# Editing a nanobody against a peptidase S1 domain-containing protein

The target was a peptidase S1 domain-containing protein from Eubacteriales, possibly just one domain of it: MIGWGTATLGNPSMKKCAFCKYWYDPTCEMIAPSTAGRWKYKMGVKRPCRLKKNVEMKSSISCSNFECKL

The starting binder was a 120-residue nanobody: QVKLQQSGGGLVQPGGSLRLSCAASESISSVNLMGWYRQAPGNQRELVATILRTGKIFYADSVKGRFTISRDNAKNTVYLQMNNLEPGDTAVYYCNLVRGESGLTFRQYWGQGTQVTVSS

The two are predicted to dock like this:
């Protein structure tokens, strides 16, 4: 059920909570690099977001306040 | 343009060690990530190791426990220490640097490549 989604550096596909510096993942375990310029993220994971009063957000959700943690 | 100058590499016997260096022409203290890739003849270029600005490190499974990526911000250099080398590690190794621009734009820079040969 839980799988990996993909994202590309510099592409809107990276605008997901998994890659956001405010989404709780201090050890960066919910993302990993794959090929050059390509990343993957664990789908279906929920974690608190600091910008939303620690409301849990799915890793795949987009946010207008996104700031890339990379 | 960031230029990446690689050094190290060469011919080594199985079980041996090598240290690769990749010096950047500009400061690396603020770059988003740096890493090493390799490409053997007939194969696609594959990830070896990546180090983020935060210090988080990723390794390919095939090199975990044997290879160590590190960086020295004062020397603008990233290293790959390769221990217990095997013939399957034979490849051209490429240094990679990714720097964020304004917005969500990233630029990638590549070193010239260095040959590592592990002969049995």
């Amino acid at each position: 059920m839980i799988g990996w989604g993909t994202a590309t550096l510099g592409n809107p596909s990276m605008k997901k909570c998994a890659f956001c510096k405010y989404w709780y993942d201090p050890t960066c375990e919910m993302i990993a690099p794959s090929t050059a310029g390509r990343w993957k993220y664990k789908m279906g994971v929920k974690r608190p977001c600091r910008l939303k009063k620690n409301v849990e957000m799915k890793s795949s959700i987009s946010c207008s306040n996104f700031e890339c943690k990379l | 343009q960031v230029k990446l100058q690689q050094s190290g590499g060469g011919l080594v016997q199985p079980g041996g060690s090598l240290r690769l260096s990749c010096a950047a022409s500009e400061s690396i203290s603020s770059v988003n990530l740096m890493g090493w890739y390799r490409q053997a003849p007939g194969n696609q270029r594959e990830l070896v190791a990546t180090i983020l600005r935060t210090g988080k490190i990723f390794y390919a499974d095939s090199v975990k426990g044997r290879f160590t990526i590190s960086r020295d911000n004062a020397k603008n250099t990233v290293y790959l220490q390769m221990n217990n080398l095997e013939p399957g590690d034979t490849a051209v190794y490429y240094c990679n640097l990714v720097r964020g621009e304004s917005g969500l734009t990233f630029r990638q820079y590549w070193g010239q490549g260095t040959q590592v040969t592990v002969s049995s």

The site was mostly loops, together with the target's strand residues I31 to T35 and W39. The binder's CDR2 lay against target T27, C28, A32, P33 and W39, its CDR3 reached L9, G10, K15 and F66, and its CDR1 met W39 and the terminal L70. Its framework touched target P33 and A36.

Numbering runs sequentially along each chain, with no antibody scheme. Every structure and outcome here was computed, and none was confirmed by experiment.

## 1. Q108M

Binder Q108, in CDR3, only grazed target L9, A36 and G37. With Q108M, the complex was predicted to form more readily. Methionine packed against A36 and G37, probably suiting this small nonpolar patch better than an amide did. This became the working design.

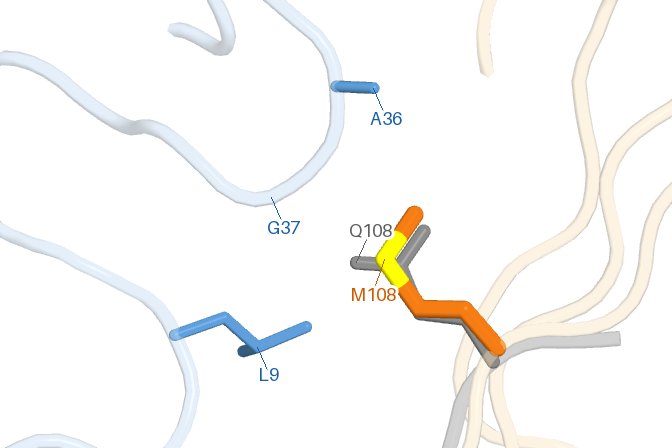
Q108M beside target L9, A36 and G37, with the old side chain gray, the new one orange and the target's residues blue. The close-ups each come from a single predicted structure, whose polar contacts are dashed; the text counts only contacts that most of the models share.

## 2. S29F+S30N+G100S+M108E

Binder S29, S30 and G100 had no steady contacts, while M108 rested on target A36 and G37. This variant seemed, in the model, to bind less strongly than the working design. E108 traded that patch for target L9, and the others remained out of contact. Charge may be unwelcome at 108, though the edits weren't separated.

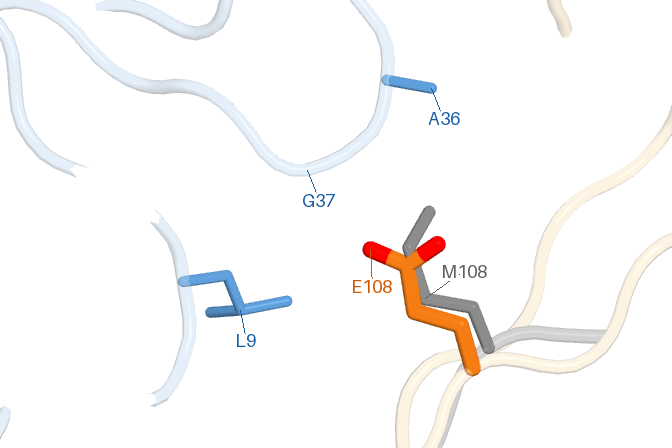
M108E near target L9, A36 and G37.

## 3. N32Q+F58D+V98I+F106Y

Binder N32 hydrogen-bonded to target L70's backbone, F58 covered target A32, P33 and W39, V98 touched L9, and F106 touched L9 and G10. With these edits, predicted binding was greatly reduced. No reliable pose emerged. Putting aspartate on a hydrophobic surface was one plausible cause.

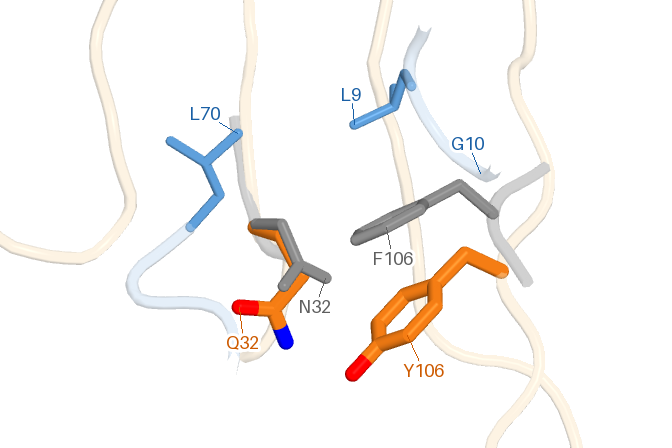
F106Y and N32Q, overlaid on the earlier pose, with target L9, G10 and L70.

## 4. F106W

Binder F106 sat on target L9 and G10. After F106W, the binder was expected to hold as before. The larger ring also reached target C68 and L70, and binder L33 settled on target W39, but binder L104 lost target G10. Gains and losses may have cancelled, and F106 stayed.

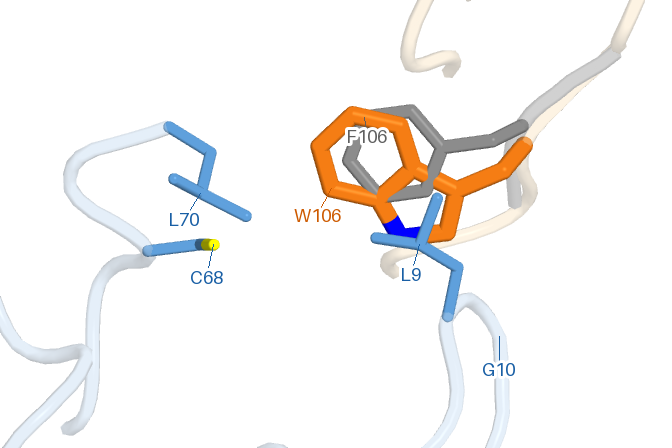
F106W with target L9, G10, C68 and L70.

## 5. L33Y+F58T

Binder L33 brushed target W39, while F58 covered A32, P33 and W39. With both replaced, the complex was predicted to form far less readily. The binder could not be placed with confidence. Threonine may have covered too little, or tyrosine may have crowded W39.

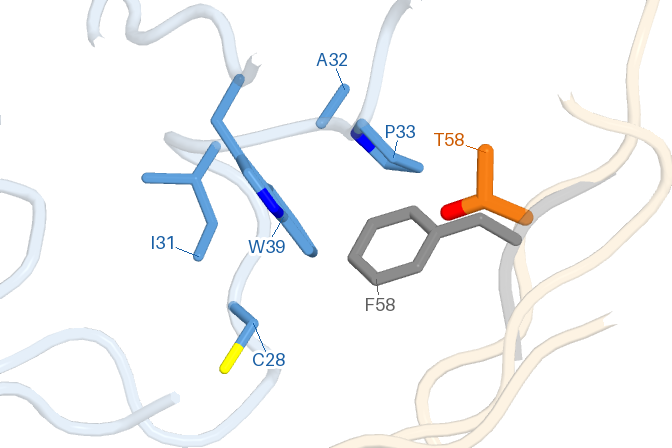
F58T with target C28, I31, A32, P33 and W39.

## 6. L52Y+F58W

Binder L52 lay against target W39 and L70, and F58 also leaned on W39. The modelled variant appeared to bind much less strongly. Its placement was uncertain, perhaps because two enlarged side chains could not fit around the same tryptophan.

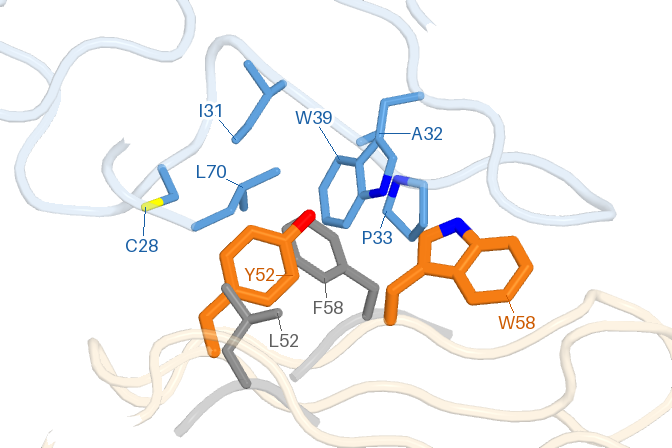
L52Y and F58W with target C28, I31, A32, P33, W39 and L70.

## 7. N32R+M108N

Binder N32 held target L70, and M108 met target A36 and G37. With this pair applied, computed binding was reduced. Arginine kept both the backbone hydrogen bond and the packing, whereas N108 made no lasting contact. That made position 108 the likelier cause.

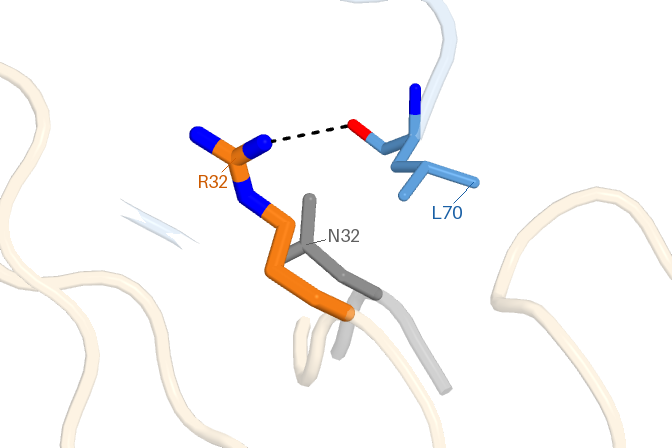
N32R beside target L70.

## 8. T105S

Binder T105, in CDR3, had no steady target contact. After T105S, predicted affinity was about unchanged. Serine made no contact either, so the missing methyl group probably mattered little. T105 stayed.

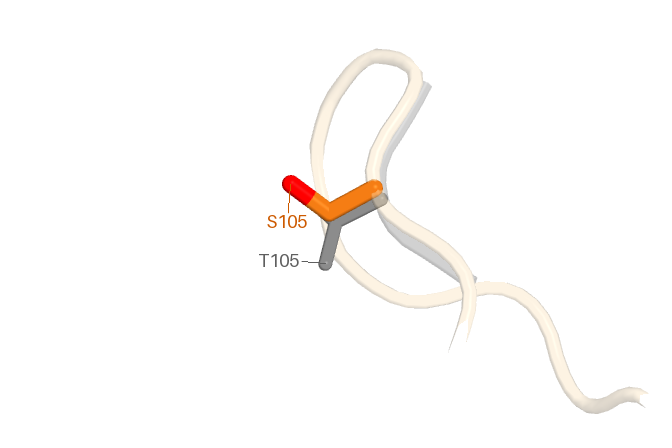
T105S, with no target residue close enough to draw.

## 9. L33A

Binder L33, in CDR1, touched target W39 only lightly. With alanine there, the complex was expected to form less readily. A33 lost the contact, although binder M108 picked up target L9. Even loosely fitted hydrophobic bulk seemed useful here.

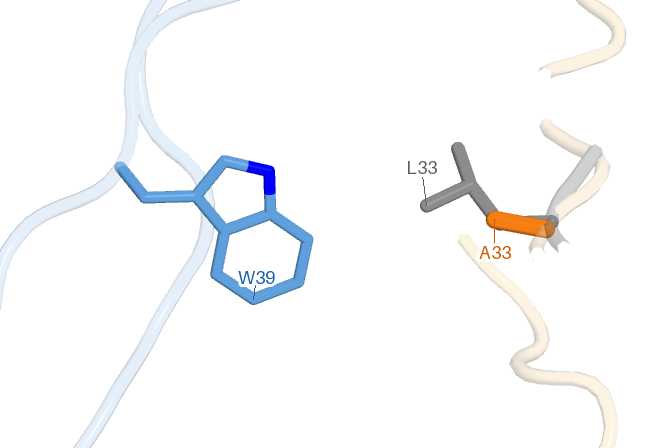
L33A beside target W39.

## 10. T50V+T54I

In CDR2, binder T50 skimmed target P33, and T54 had no steady partner. This variant seemed to bind more strongly in the prediction. V50 packed on P33, I54 grazed target P26 and C28, and binder L33 firmed up against target W39. Valine keeps threonine's shape but replaces its hydroxyl with a methyl, which plausibly suited the proline ring. Both edits were carried forward, with the credit undivided.

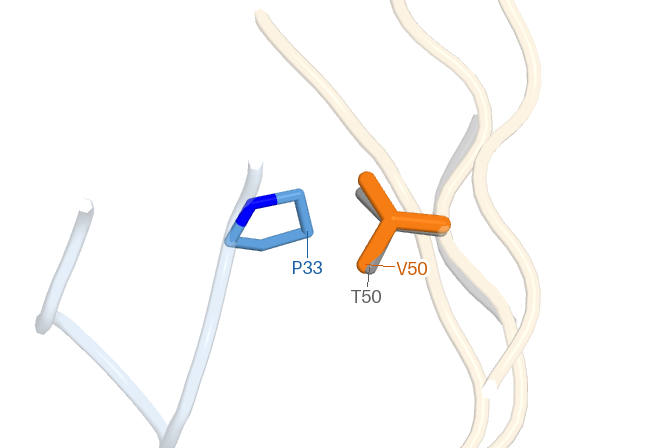
T50V beside target P33.

## 11. L33I

Binder L33 now packed on target W39. With L33I applied, modelled binding was enhanced. Isoleucine kept W39 and added target L9, although binder M108 lost target G37. Branching closer to the backbone apparently let the same bulk bridge two hydrophobic residues. I33 joined the working design.

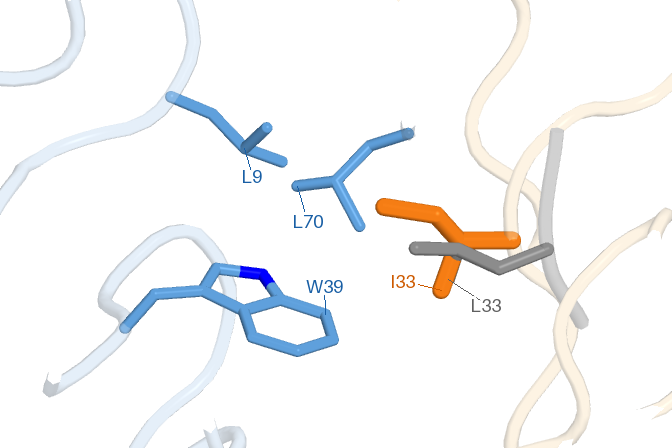
L33I with target L9, W39 and L70.

## 12. I33V+L52N+F58R+V98Y

Binder I33, L52 and F58 all pressed on target W39, and V98 lightly touched target L9. After these edits, the binder was predicted to hold far more loosely. No dependable pose was found. Bringing polar and charged groups into the cluster around W39 may have disrupted it.

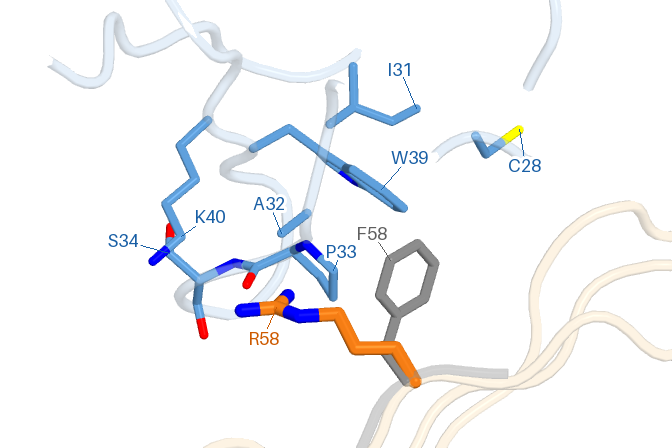
F58R, overlaid on the earlier pose, with target C28, I31, A32, P33, S34, W39 and K40.

## 13. I33L+V50P+K56Y+F58Y

Binder I33 bridged target L9 and W39, V50 met P33, K56 hydrogen-bonded to T27's backbone, and F58 spanned target I31 to P33 and W39. With these edits, the computed complex formed much less readily.

L33 lost target L9, and Y56 packed on target T27 and C28 without the hydrogen bond. P50 kept its contact, while Y58 exchanged packing on target I31 for a bond to its backbone. Undoing L33I probably contributed, but the contacts didn't clearly explain so large a drop.

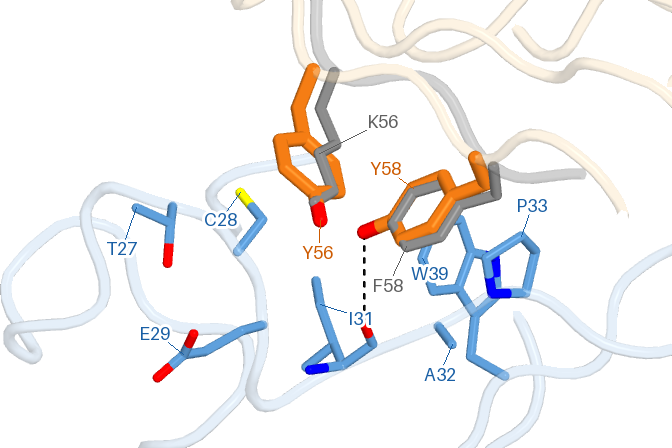
F58Y and K56Y with target T27, C28, E29, I31, A32, P33 and W39.

## 14. N32P

Binder N32 packed on target L70 and hydrogen-bonded to its backbone. The proline variant appeared to bind about as strongly in the model. P32 kept only the packing, and binder K56 swapped its bond to target T27 for a salt bridge with target E29. Binder L52 and L104 gained target C28 and C68, respectively, perhaps compensating. N32 stayed.

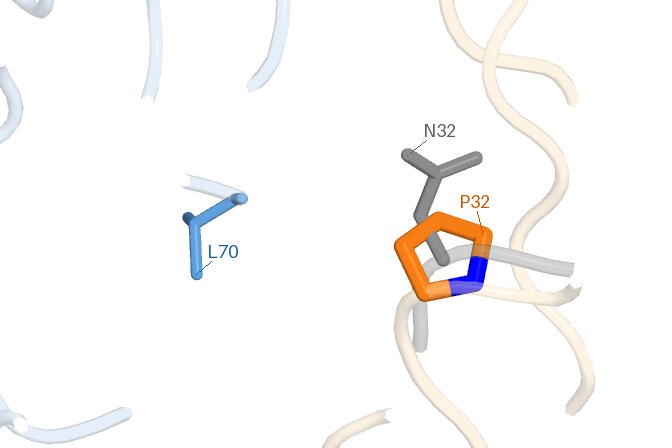
N32P beside target L70.

## 15. M34L+K56R+I57R+E101Y

Of these binder residues, only K56 had steady contacts, at target T27 and C28. With all four edits applied, predicted binding was enhanced. R56 hydrogen-bonded to both backbones, as arginine's several donors allow, while the other three stayed out of contact. Binder I33 gained target L70, L52 gained C28, and I54 gained T27. The gain may have reflected this broader fit rather than any one edit, and all four were kept.

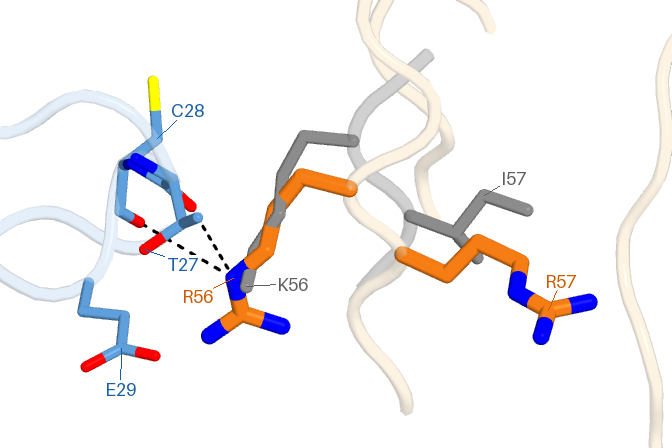
K56R and I57R near target T27, C28 and E29.

## 16. I54L+R56K+F58I+F106M

Binder I54 and R56 held target T27 and C28, F58 spanned I31 to P33 and W39, and F106 touched L9, G10, M14 and L70. After these edits, the binder was expected to hold much more loosely. L54 lost contact, and K56 lost the bond to target C28. I58 gave up target I31 and A32, and M106 gave up M14 and L70. Flat rings probably covered these surfaces better, though no edit was isolated.

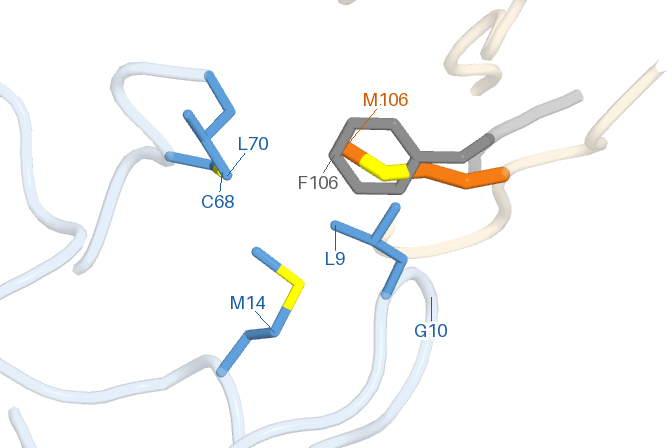
F106M with target L9, G10, M14, C68 and L70.

## 17. L104G

Binder L104, in CDR3, rested on target G10, M14, K15 and C68. With L104G, the complex was predicted to form about as readily. Glycine merely brushed G10, binder F106 lost target M14, and M108 regained target G37. The contacts didn't explain why so much packing was dispensable. L104 stayed.

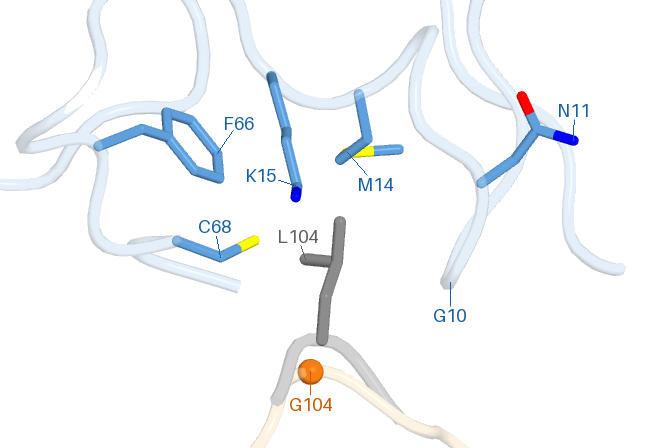
L104G with target G10, N11, M14, K15, F66 and C68.

## 18. R56T

Binder R56 hydrogen-bonded to the backbones of target T27 and C28. The threonine variant seemed, by computation, to bind about as strongly. T56 kept only the T27 bond, and binder F106 lost target L70. Arginine's second bond apparently added little, but R56 stayed.

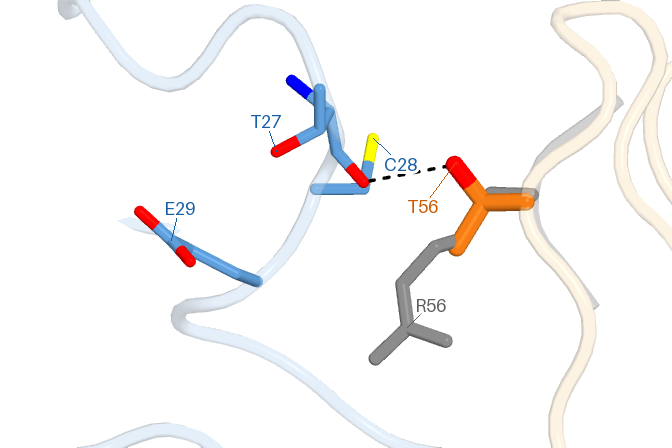
R56T with target T27, C28 and E29.

## 19. L52W

Binder L52 nestled among target C28, W39 and L70. With L52W applied, modelled binding was sharply reduced. Tryptophan lost L70, and binder F58 came off target I31 and W39. Binder R56 also traded its bond to target T27 for one to I31. The large ring probably pushed its neighbors out of place, so L52 stayed.

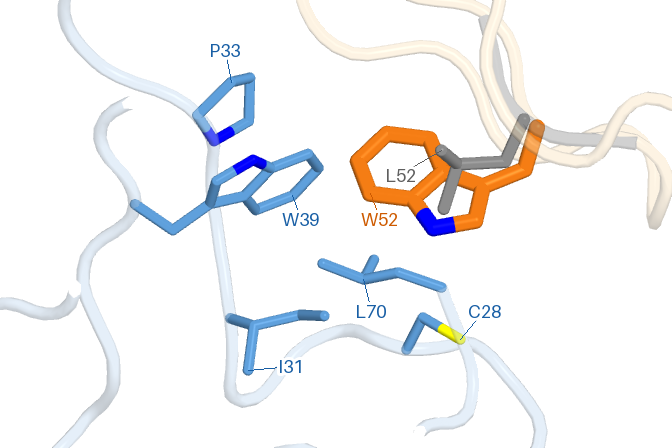
L52W with target C28, I31, P33, W39 and L70.

## What the predictions favor

The best design overall was variant 15, carrying L33I+M34L+T50V+T54I+K56R+I57R+E101Y+Q108M. Its interface was modelled with confidence, and its predicted binding was far better than the start's.

Its sequence was: QVKLQQSGGGLVQPGGSLRLSCAASESISSVNILGWYRQAPGNQRELVAVILRIGRRFYADSVKGRFTISRDNAKNTVYLQMNNLEPGDTAVYYCNLVRGYSGLTFRMYWGQGTQVTVSS

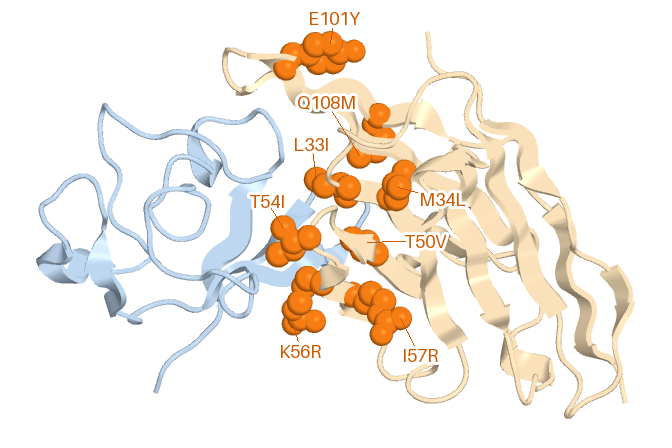
The final complex, with the target pale blue, the binder pale orange and side chains that differ from the start as orange spheres.

The predictions favored a closely fitted hydrophobic cluster around target W39, made of binder I33, V50, L52 and F58. Isoleucine beat leucine at 33, where alanine seemed too small, and tryptophan seemed too large at 52. Every variant that replaced F58 fared far worse, though always alongside other edits.

Around that core, they favored methionine at binder 108 near target A36, and isoleucine at 54, which arrived with V50, against target T27 and C28. Either arginine or threonine at binder 56 could hydrogen-bond to target T27's backbone, and either phenylalanine or tryptophan at 106 could cover target L9 and G10. Binder positions 32, 104 and 105 each tolerated a substitution.

For this target, the predictions favor refining nonpolar shape, while avoiding charge or oversized rings in the cluster around W39 and polar side chains at binder 108.